# Designing a minibinder for UPF0235 protein I41_22830

The target is UPF0235 protein I41_22830 from Pirellulales.

Target sequence: MTPLESHPQGAVIRVKARPGARRNALAGHHDGALRVDVTAAPEKGKANDAIIVLLAKSFGIAKSSIELISSPANPQKRFLLAGVDLAAVEKRLSELL

Starting binder: SKEEEEAIKKGQALVKSFAKRVKSEGEDAVADELVAEFQKETGMSEEDAAMMLGFIAFELGADAKGEDKKNYAKLMKALRRKEEALEALEALQ

A model of the two together, with the target as the first chain:
């Protein structure tokens, strides 16, 4: 099951955020979502920002092209990757994992 | 969604209340009861409940100070262990 799905504006990636990790990192995928480890957040909201940074670097796209479209407090997160081609991001994801 | 926001609000209230019990009852026992109560109120699977409550505890801990911060951190770690154990059991199936 792929974490990625088509969206009219690009693609959506499903993420399961796992807090308390030693580093921010892509940690594989499970049950149709990309698992993302996040470090302790010294401030509210920093975990979501860290995930956006990691996704931007991982897919080679601008941070401004990534939008959290699910509730910020929900660890099961959906991010819109605006302006991307689904097939291209699926290929990139397979190379990263 | 409206249902997701309501579940988050319920989880926040429960985590705040249950975190106060960590010192006297232990974080693992508190986590077990917390997950059970959240499942009762939301209908979520045990794994999804542990995941959501763990992240809620994590974020509440970022805002907290003193003893509350310690309790949230212990509860988050207990909930993460519970989530990880449940994921491992699912993978065997």
């Amino acid at each position: 099951m792929t974490p990625l799905e088509s969206h009219p504006q690009g693609a959506v990636i499903r993420v399961k955020a796992r807090p308390g990790a030693r580093r921010n990192a892509l940690a594989g995928h499970h049950d149709g979502a990309l698992r993302v480890d996040v470090t302790a957040a010294p401030e509210k909201g920093k975990a979501n920002d860290a995930i956006i940074v990691l996704l931007a670097k991982s897919f080679g796209i601008a941070k401004s092209s990534i939008e959290l479209i699910s509730s910020p407090a929900n660890p099961q997160k959906r991010f819109l990757l605006a302006g991307v081609d689904l097939a291209a991001v699926e290929k990139r994801l397979s190379e990263l994992l | 969604s409206k249902e997701e926001e309501e579940a988050i609000k319920k989880g926040q209230a429960l985590v705040k209340s249950f975190a106060k019990r960590v010192k006297s009852e232990g974080e693992d026992a508190v986590a077990d009861e917390l997950v059970a109560e959240f499942q009762k109120e939301t209908g979520m699977s045990e794994e999804d409940a542990a995941m959501m409550l763990g992240f809620i505890a994590f974020e509440l801990g970022a805002d907290a100070k003193g003893e509350d911060k310690k309790n949230y951190a212990k509860l988050m770690k207990a909930l993460r262990r519970k989530e990880e154990a449940l994921e491992a059991l699912e993978a065997l199936q």

Every structure here is a computed model of target and binder, and every outcome is a prediction rather than a measurement.

## E59F and A62W

In binder helix 3, Glu59 grazes the target's Gly45, Pro72 and Ala73, while Ala62 brushes its Ala41–Lys44 loop. True or false: E59F with A62W would cost the binder some of its binding.

True, a large loss is predicted, and no reliable complex emerges. Two bulky rings may crowd these loops, though neither swap can be blamed individually. The starting binder remains the parent sequence, the best design so far, on which each new one is built.

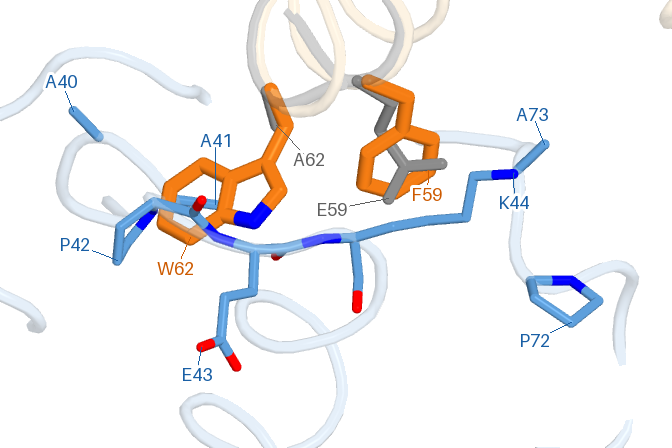
E59F and A62W are overlaid on the earlier pose near target Ala40–Lys44, Pro72 and Ala73, with old side chains gray, new ones orange and target residues blue. These views use one predicted model apiece and draw its polar contacts as dashes; the discussion ignores those that don't recur across predictions.

## A62Q

Binder Ala62 only skims the target's Ala41–Lys44 loop. True or false: compared with the parent sequence, A62Q changes binding very little.

False; predicted binding deteriorates, and the swap is dropped. The binder's placement becomes uncertain, leaving no contacts to explain why glutamine suits this spot poorly.

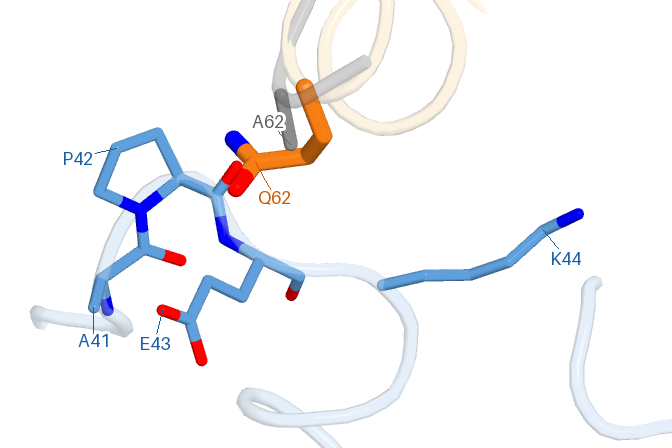
A62Q is shown beside target Ala41–Lys44.

## F55Y

Phe55, in binder helix 3, nestles among the target's Ala17, Pro19, Ala47, Ala73, Pro75 and Lys77. What's the likely effect of F55Y?

Likely a gain in binding, and this design becomes the parent sequence. Tyr55 lies against target Pro19, Ala73, Asn74, Pro75 and Lys77, and hydrogen-bonds to that lysine. The pocket probably rewards an aromatic side chain that extends a little farther, here with a polar tip.

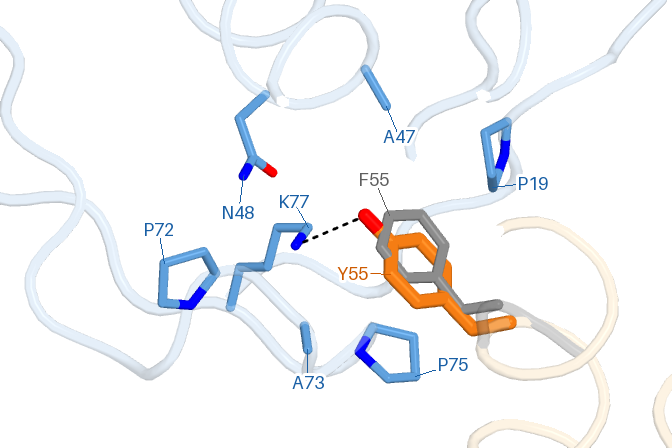
F55Y is shown among target Pro19, Ala47, Ala73, Pro75 and Lys77.

## E4L

Glu4, in binder helix 1, rests against the target's Asn74 and hydrogen-bonds to it. Does E4L improve binding?

No, it makes predicted binding much worse, with no dependable docking arrangement. Leucine's side chain cannot accept a hydrogen bond, so the swap may release helix 1 from this target loop. Glu4 stays.

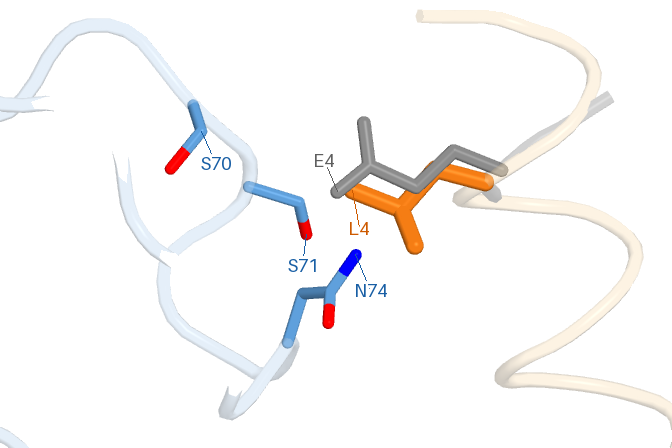
E4L is overlaid on the earlier pose near target Ser70, Ser71 and Asn74.

## E87S

Glu87, in binder helix 4, leans on the target's His30 and forms a salt bridge with its Arg35. Does the E87S variant lose affinity?

Yes, much of the predicted affinity is lost, and the model cannot place the binder with confidence. Serine is short and uncharged, so it presumably cannot replace the link to Arg35. Glu87 is kept.

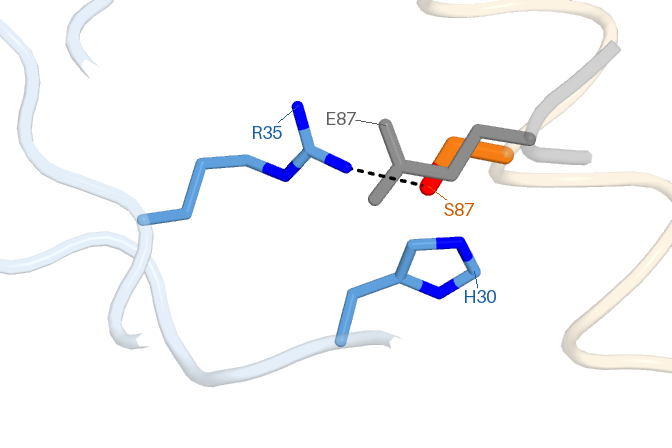
E87S is shown with target His30 and Arg35.

## R80Q

Arg80, in binder helix 4, hydrogen-bonds to the backbone of the target's Pro19. Is R80Q harmful or helpful?

Neither, according to the prediction. Gln80 makes the same backbone bond, suggesting that a hydrogen-bond donor serves here with or without a positive charge. With nothing gained, the parent sequence keeps arginine.

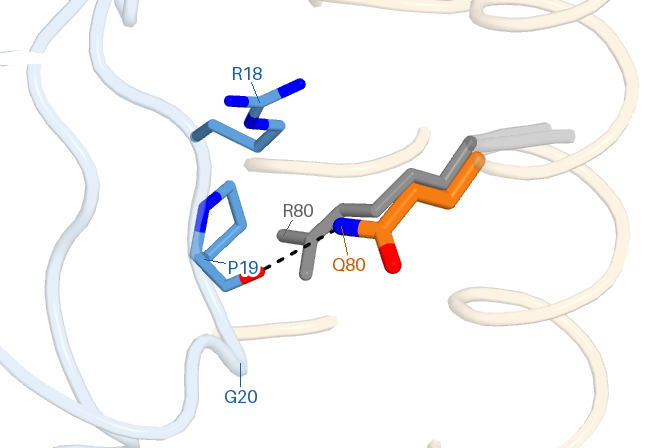
R80Q is shown beside target Arg18, Pro19 and Gly20.

## I8V and D48E

Ile8, in binder helix 1, sits against the target's Ala73, and Asp48, in helix 3, just reaches its Gln76. True or false: I8V with D48E would give up some binding.

True, binding is predicted to fall, and neither swap is kept. Val8 still meets Ala73 and Glu48 still grazes Gln76, but binder Tyr55 loses touch with target Asn74. A subtle shift along that loop is possible, and either swap could be responsible.

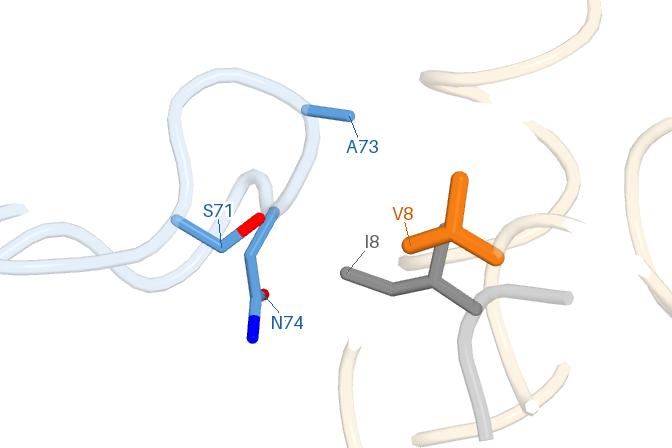
I8V is shown near target Ser71, Ala73 and Asn74.

## Y55D and E87K

Binder Tyr55 occupies the pocket between target Pro19 and Pro75, bonding to Lys77, while binder Glu87 pairs with target Arg35 beside His30. True or false: Y55D with E87K leaves binding much as it was.

False; predicted binding deteriorates sharply, and no convincing complex forms. Aspartate would put a charge in a largely nonpolar pocket, and lysine would face a like-charged arginine. Either could do the damage, and both are discarded.

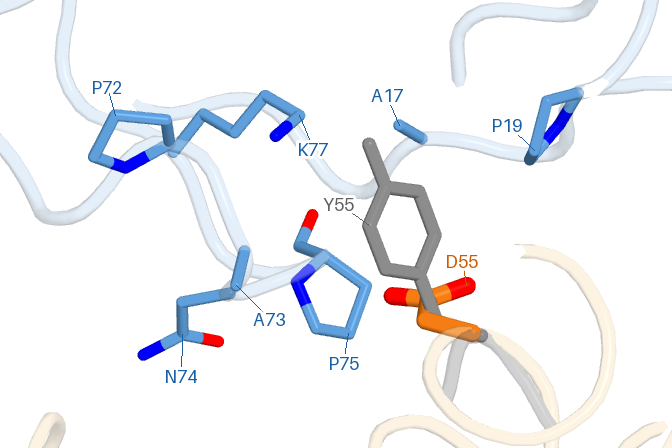
Y55D is overlaid on the earlier pose among target Ala17, Pro19, Pro72–Pro75 and Lys77.

## E83K

Glu83, in binder helix 4, makes a salt bridge with the target's Arg35. What's the likely effect of E83K?

Likely a large loss in binding, with no trustworthy pose. Reversing the charge probably turns attraction to Arg35 into repulsion. The parent sequence stands.

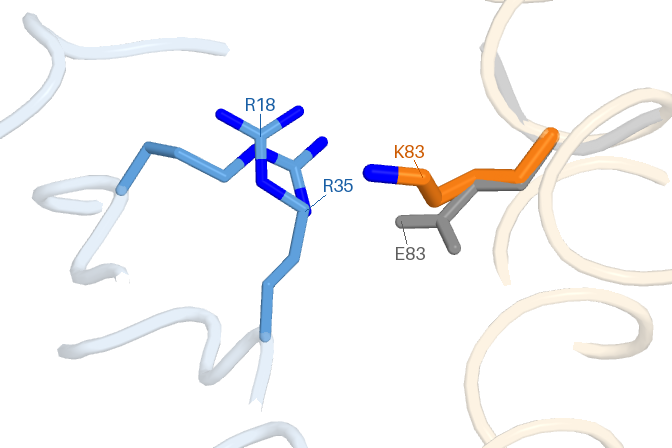
E83K is overlaid on the earlier pose near target Arg18 and Arg35.

## A62Y

In the parent sequence, binder Ala62 lightly touches the target's Pro42 and Glu43. Does A62Y improve binding?

No, it is predicted to be roughly neutral and is not adopted. Tyr62 spreads along target Ala41–Lys44, so more contact need not mean a better design. Since a ring fits here, size alone seems not to explain glutamine's earlier result.

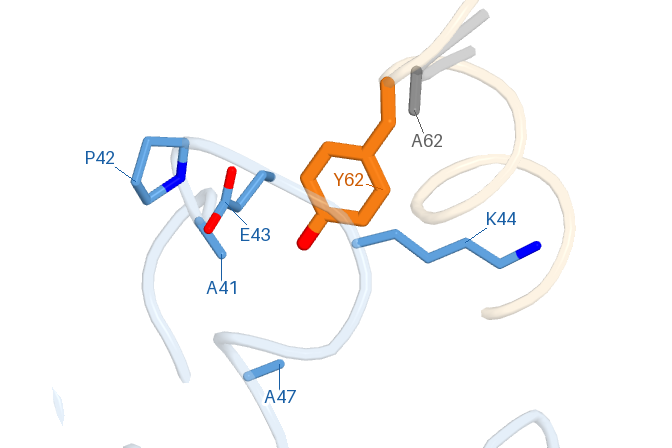
A62Y is shown against target Ala41–Lys44 and Ala47.

## V30A and E83K

Val30, in binder helix 2, has no lasting contact with the target, while binder Glu83 pairs with target Arg35. Does the variant carrying V30A and E83K lose affinity?

Yes, predicted affinity drops steeply, and the binder finds no reliable position. E83K did the same by itself, so the charge reversal is a sufficient explanation and V30A's own effect is unknown. Neither is carried forward.

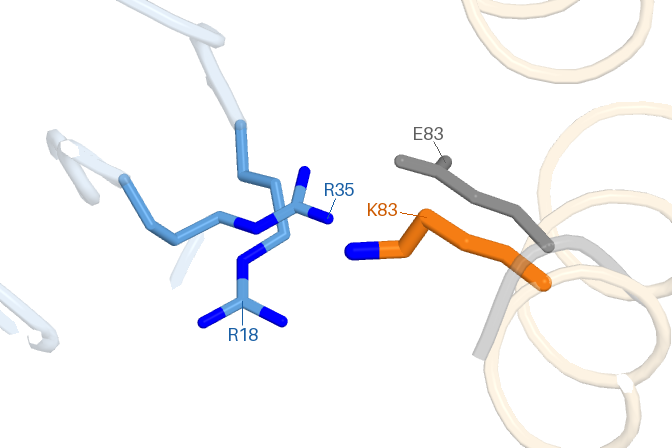
E83K is overlaid on the earlier pose beside target Arg18 and Arg35.

## D48I and F58L

In binder helix 3, Asp48 brushes the target's Gln76, and Phe58 presses on its Pro19 and Ala40. Is D48I with F58L harmful or helpful?

Harmful, the prediction suggests, so both are set aside. Ile48 packs against Gln76, and Leu58 keeps Pro19 but trades Ala40 for Pro42. Binder Tyr55 and Glu59 also reach Pro42, Tyr55 leaves Asn74, and binder Glu47 gains a salt bridge to target Lys16. These additions may not make up for the missing ring or the missing acid; the design cannot tell which.

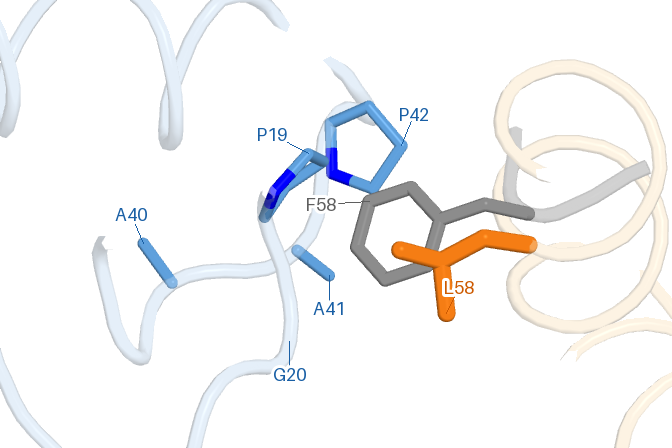
F58L is shown among target Pro19, Gly20 and Ala40–Pro42.

## Y55W and K77R

Binder Tyr55 contacts target Pro19 and Ala73–Pro75 and hydrogen-bonds to target Lys77. The binder's own Lys77, in helix 4, makes no steady contact with the target. True or false: Y55W with K77R would sacrifice some binding.

False; a large gain is predicted, and both swaps enter the parent sequence. Trp55 gives up the hydrogen bond and the Asn74 contact but adds target Ala17, Val38 and Ala47. Binder Arg77 still has no steady partner on the target.

Elsewhere, binder Asp48 hydrogen-bonds to target Gln76, Asp63 meets target Lys44, and Arg80 comes close to the like-charged target Arg18. Fuller filling of the nonpolar pocket is a plausible reason for the gain, although the two swaps are never separated.

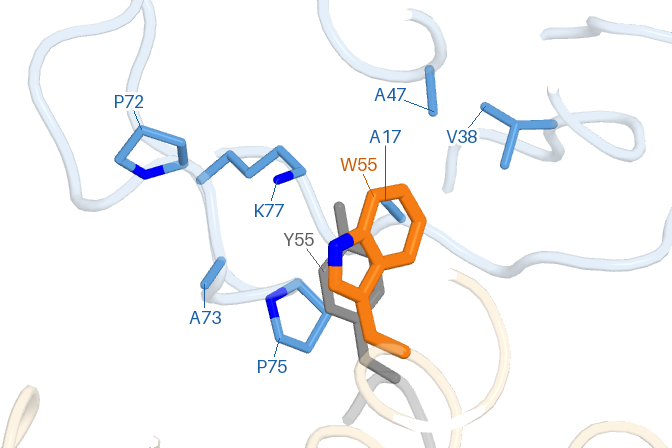
Y55W is shown among target Ala17, Val38, Ala47, Ala73, Pro75 and Lys77.

## E87D

Binder Glu87 still lies against target His30 and pairs with Arg35. True or false: compared with the parent sequence, E87D makes little difference to binding.

False; predicted binding worsens greatly, so glutamate stays. Asp87 touches and hydrogen-bonds to His30, but the salt bridge to Arg35 is gone. Binder Arg80 gains a bond to the backbone of target Gly20 while losing Ala21 and its salt bridge with Asp37. Position 87 appears to need glutamate's reach as well as its charge.

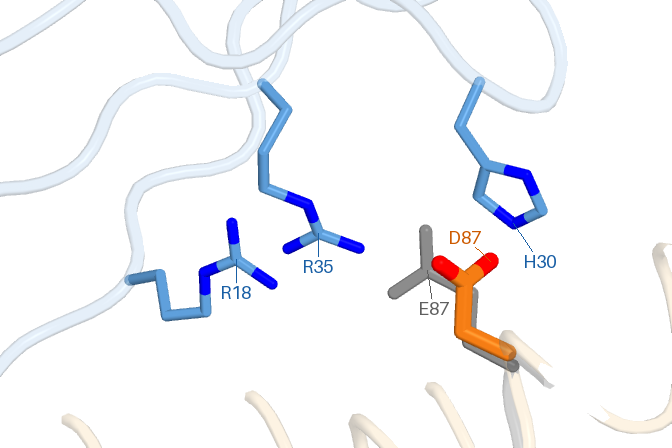
E87D is shown with target Arg18, His30 and Arg35.

## M51D and A62Y

In binder helix 3, Met51 packs against the target's Lys16, Pro75 and Gln76, while Ala62 skims its Ala41, Glu43 and Lys44. What's the likely effect of M51D with A62Y?

Likely a severe loss in binding, with no settled complex, and the pair is dropped. A62Y was neutral in an earlier parent sequence, so suspicion falls on M51D, which replaces a long nonpolar side chain with a short charged one. It is not tested alone, however.

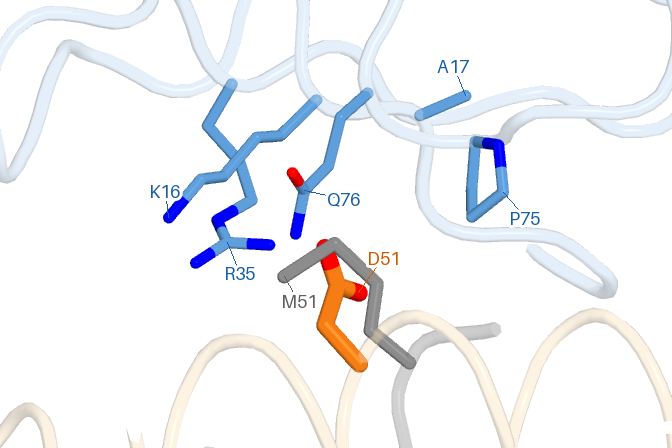
M51D is shown near target Lys16, Ala17, Arg35, Pro75 and Gln76.

## M76L

Met76, in binder helix 4, covers the target's Pro19 and Gly20. Does M76L improve binding?

No, predicted binding is far worse, and methionine stays. Leu76 only grazes Pro19. Binder Arg80 and Glu84 lose their packing on target Ala21 and Arg18 respectively, while Glu4 picks up target Ser71 and Glu90 nears the like-charged target Asp31. Branched leucine probably cannot follow this surface as the longer, more flexible methionine does.

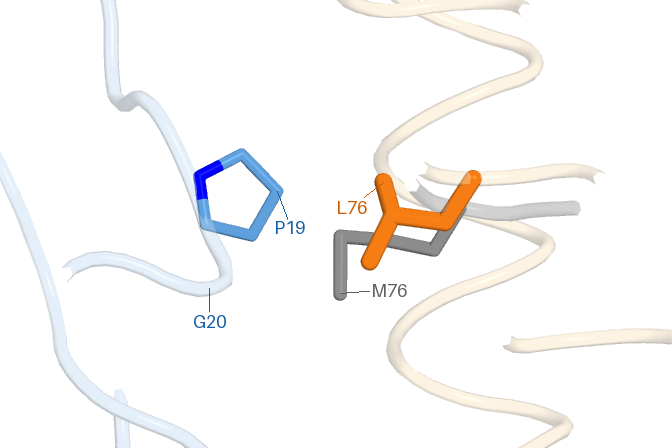
M76L is shown beside target Pro19 and Gly20.

## E83D

Binder Glu83 forms its salt bridge with target Arg35. Does the E83D variant lose affinity?

No, it is predicted to gain affinity, and the swap is kept. Asp83 retains Arg35 and also packs against target Arg18, forming a salt bridge there too. Binder Glu47 gains contact with target His30, while Asp63 leaves target Lys44. The shorter acid seems better placed to engage both arginines, although the same shortening is costly at position 87.

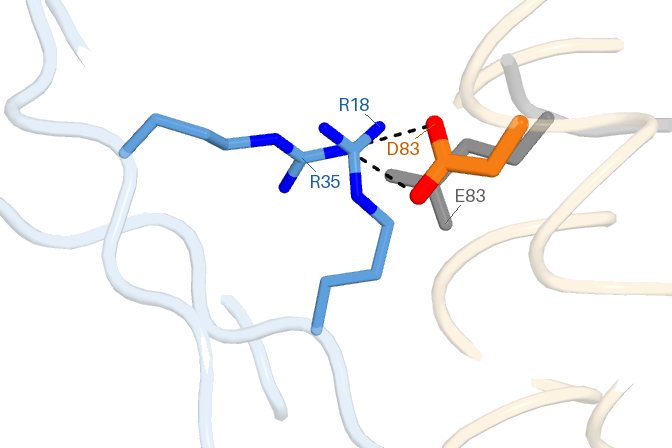
E83D is shown with target Arg18 and Arg35.

## The resulting binder

The best design carries F55W, K77R and E83D. It is predicted to bind far better than the starting binder, with a confidently modelled interface.

Final sequence: SKEEEEAIKKGQALVKSFAKRVKSEGEDAVADELVAEFQKETGMSEEDAAMMLGWIAFELGADAKGEDKKNYAKLMRALRRKDEALEALEALQ

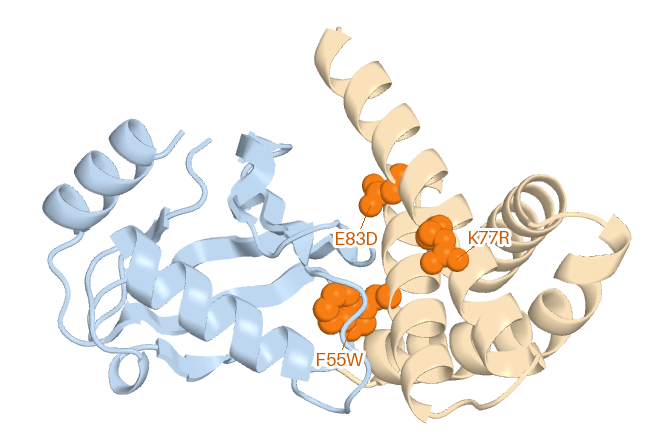
The whole final complex is shown with the target pale blue, the binder pale orange and the side chains that differ from the start as orange spheres.

## What this target wants

On binder helix 3, the predictions favor a large aromatic residue at position 55, in the pocket lined by target Ala17, Pro19, Val38, Ala47 and Pro75. The best design has tryptophan there, flanked by nonpolar Met51, Met52 and Phe58. Designs placing aspartate at 51 or 55, or leucine at 58, fare worse, though each carries a second swap. Position 62 tolerates tyrosine without benefit and disfavors glutamine.

On helix 4, they favor acids of the appropriate length facing target Arg18 and Arg35: aspartate at 83 and glutamate at 87. Lysine at 83 and shorter side chains at 87 are best avoided. Position 76 prefers methionine to leucine over target Pro19 and Gly20, while position 80 accepts arginine or glutamine as a donor to the target backbone.

On helix 1, they favor keeping Glu4 hydrogen-bonded to target Asn74 over replacing it with nonpolar leucine.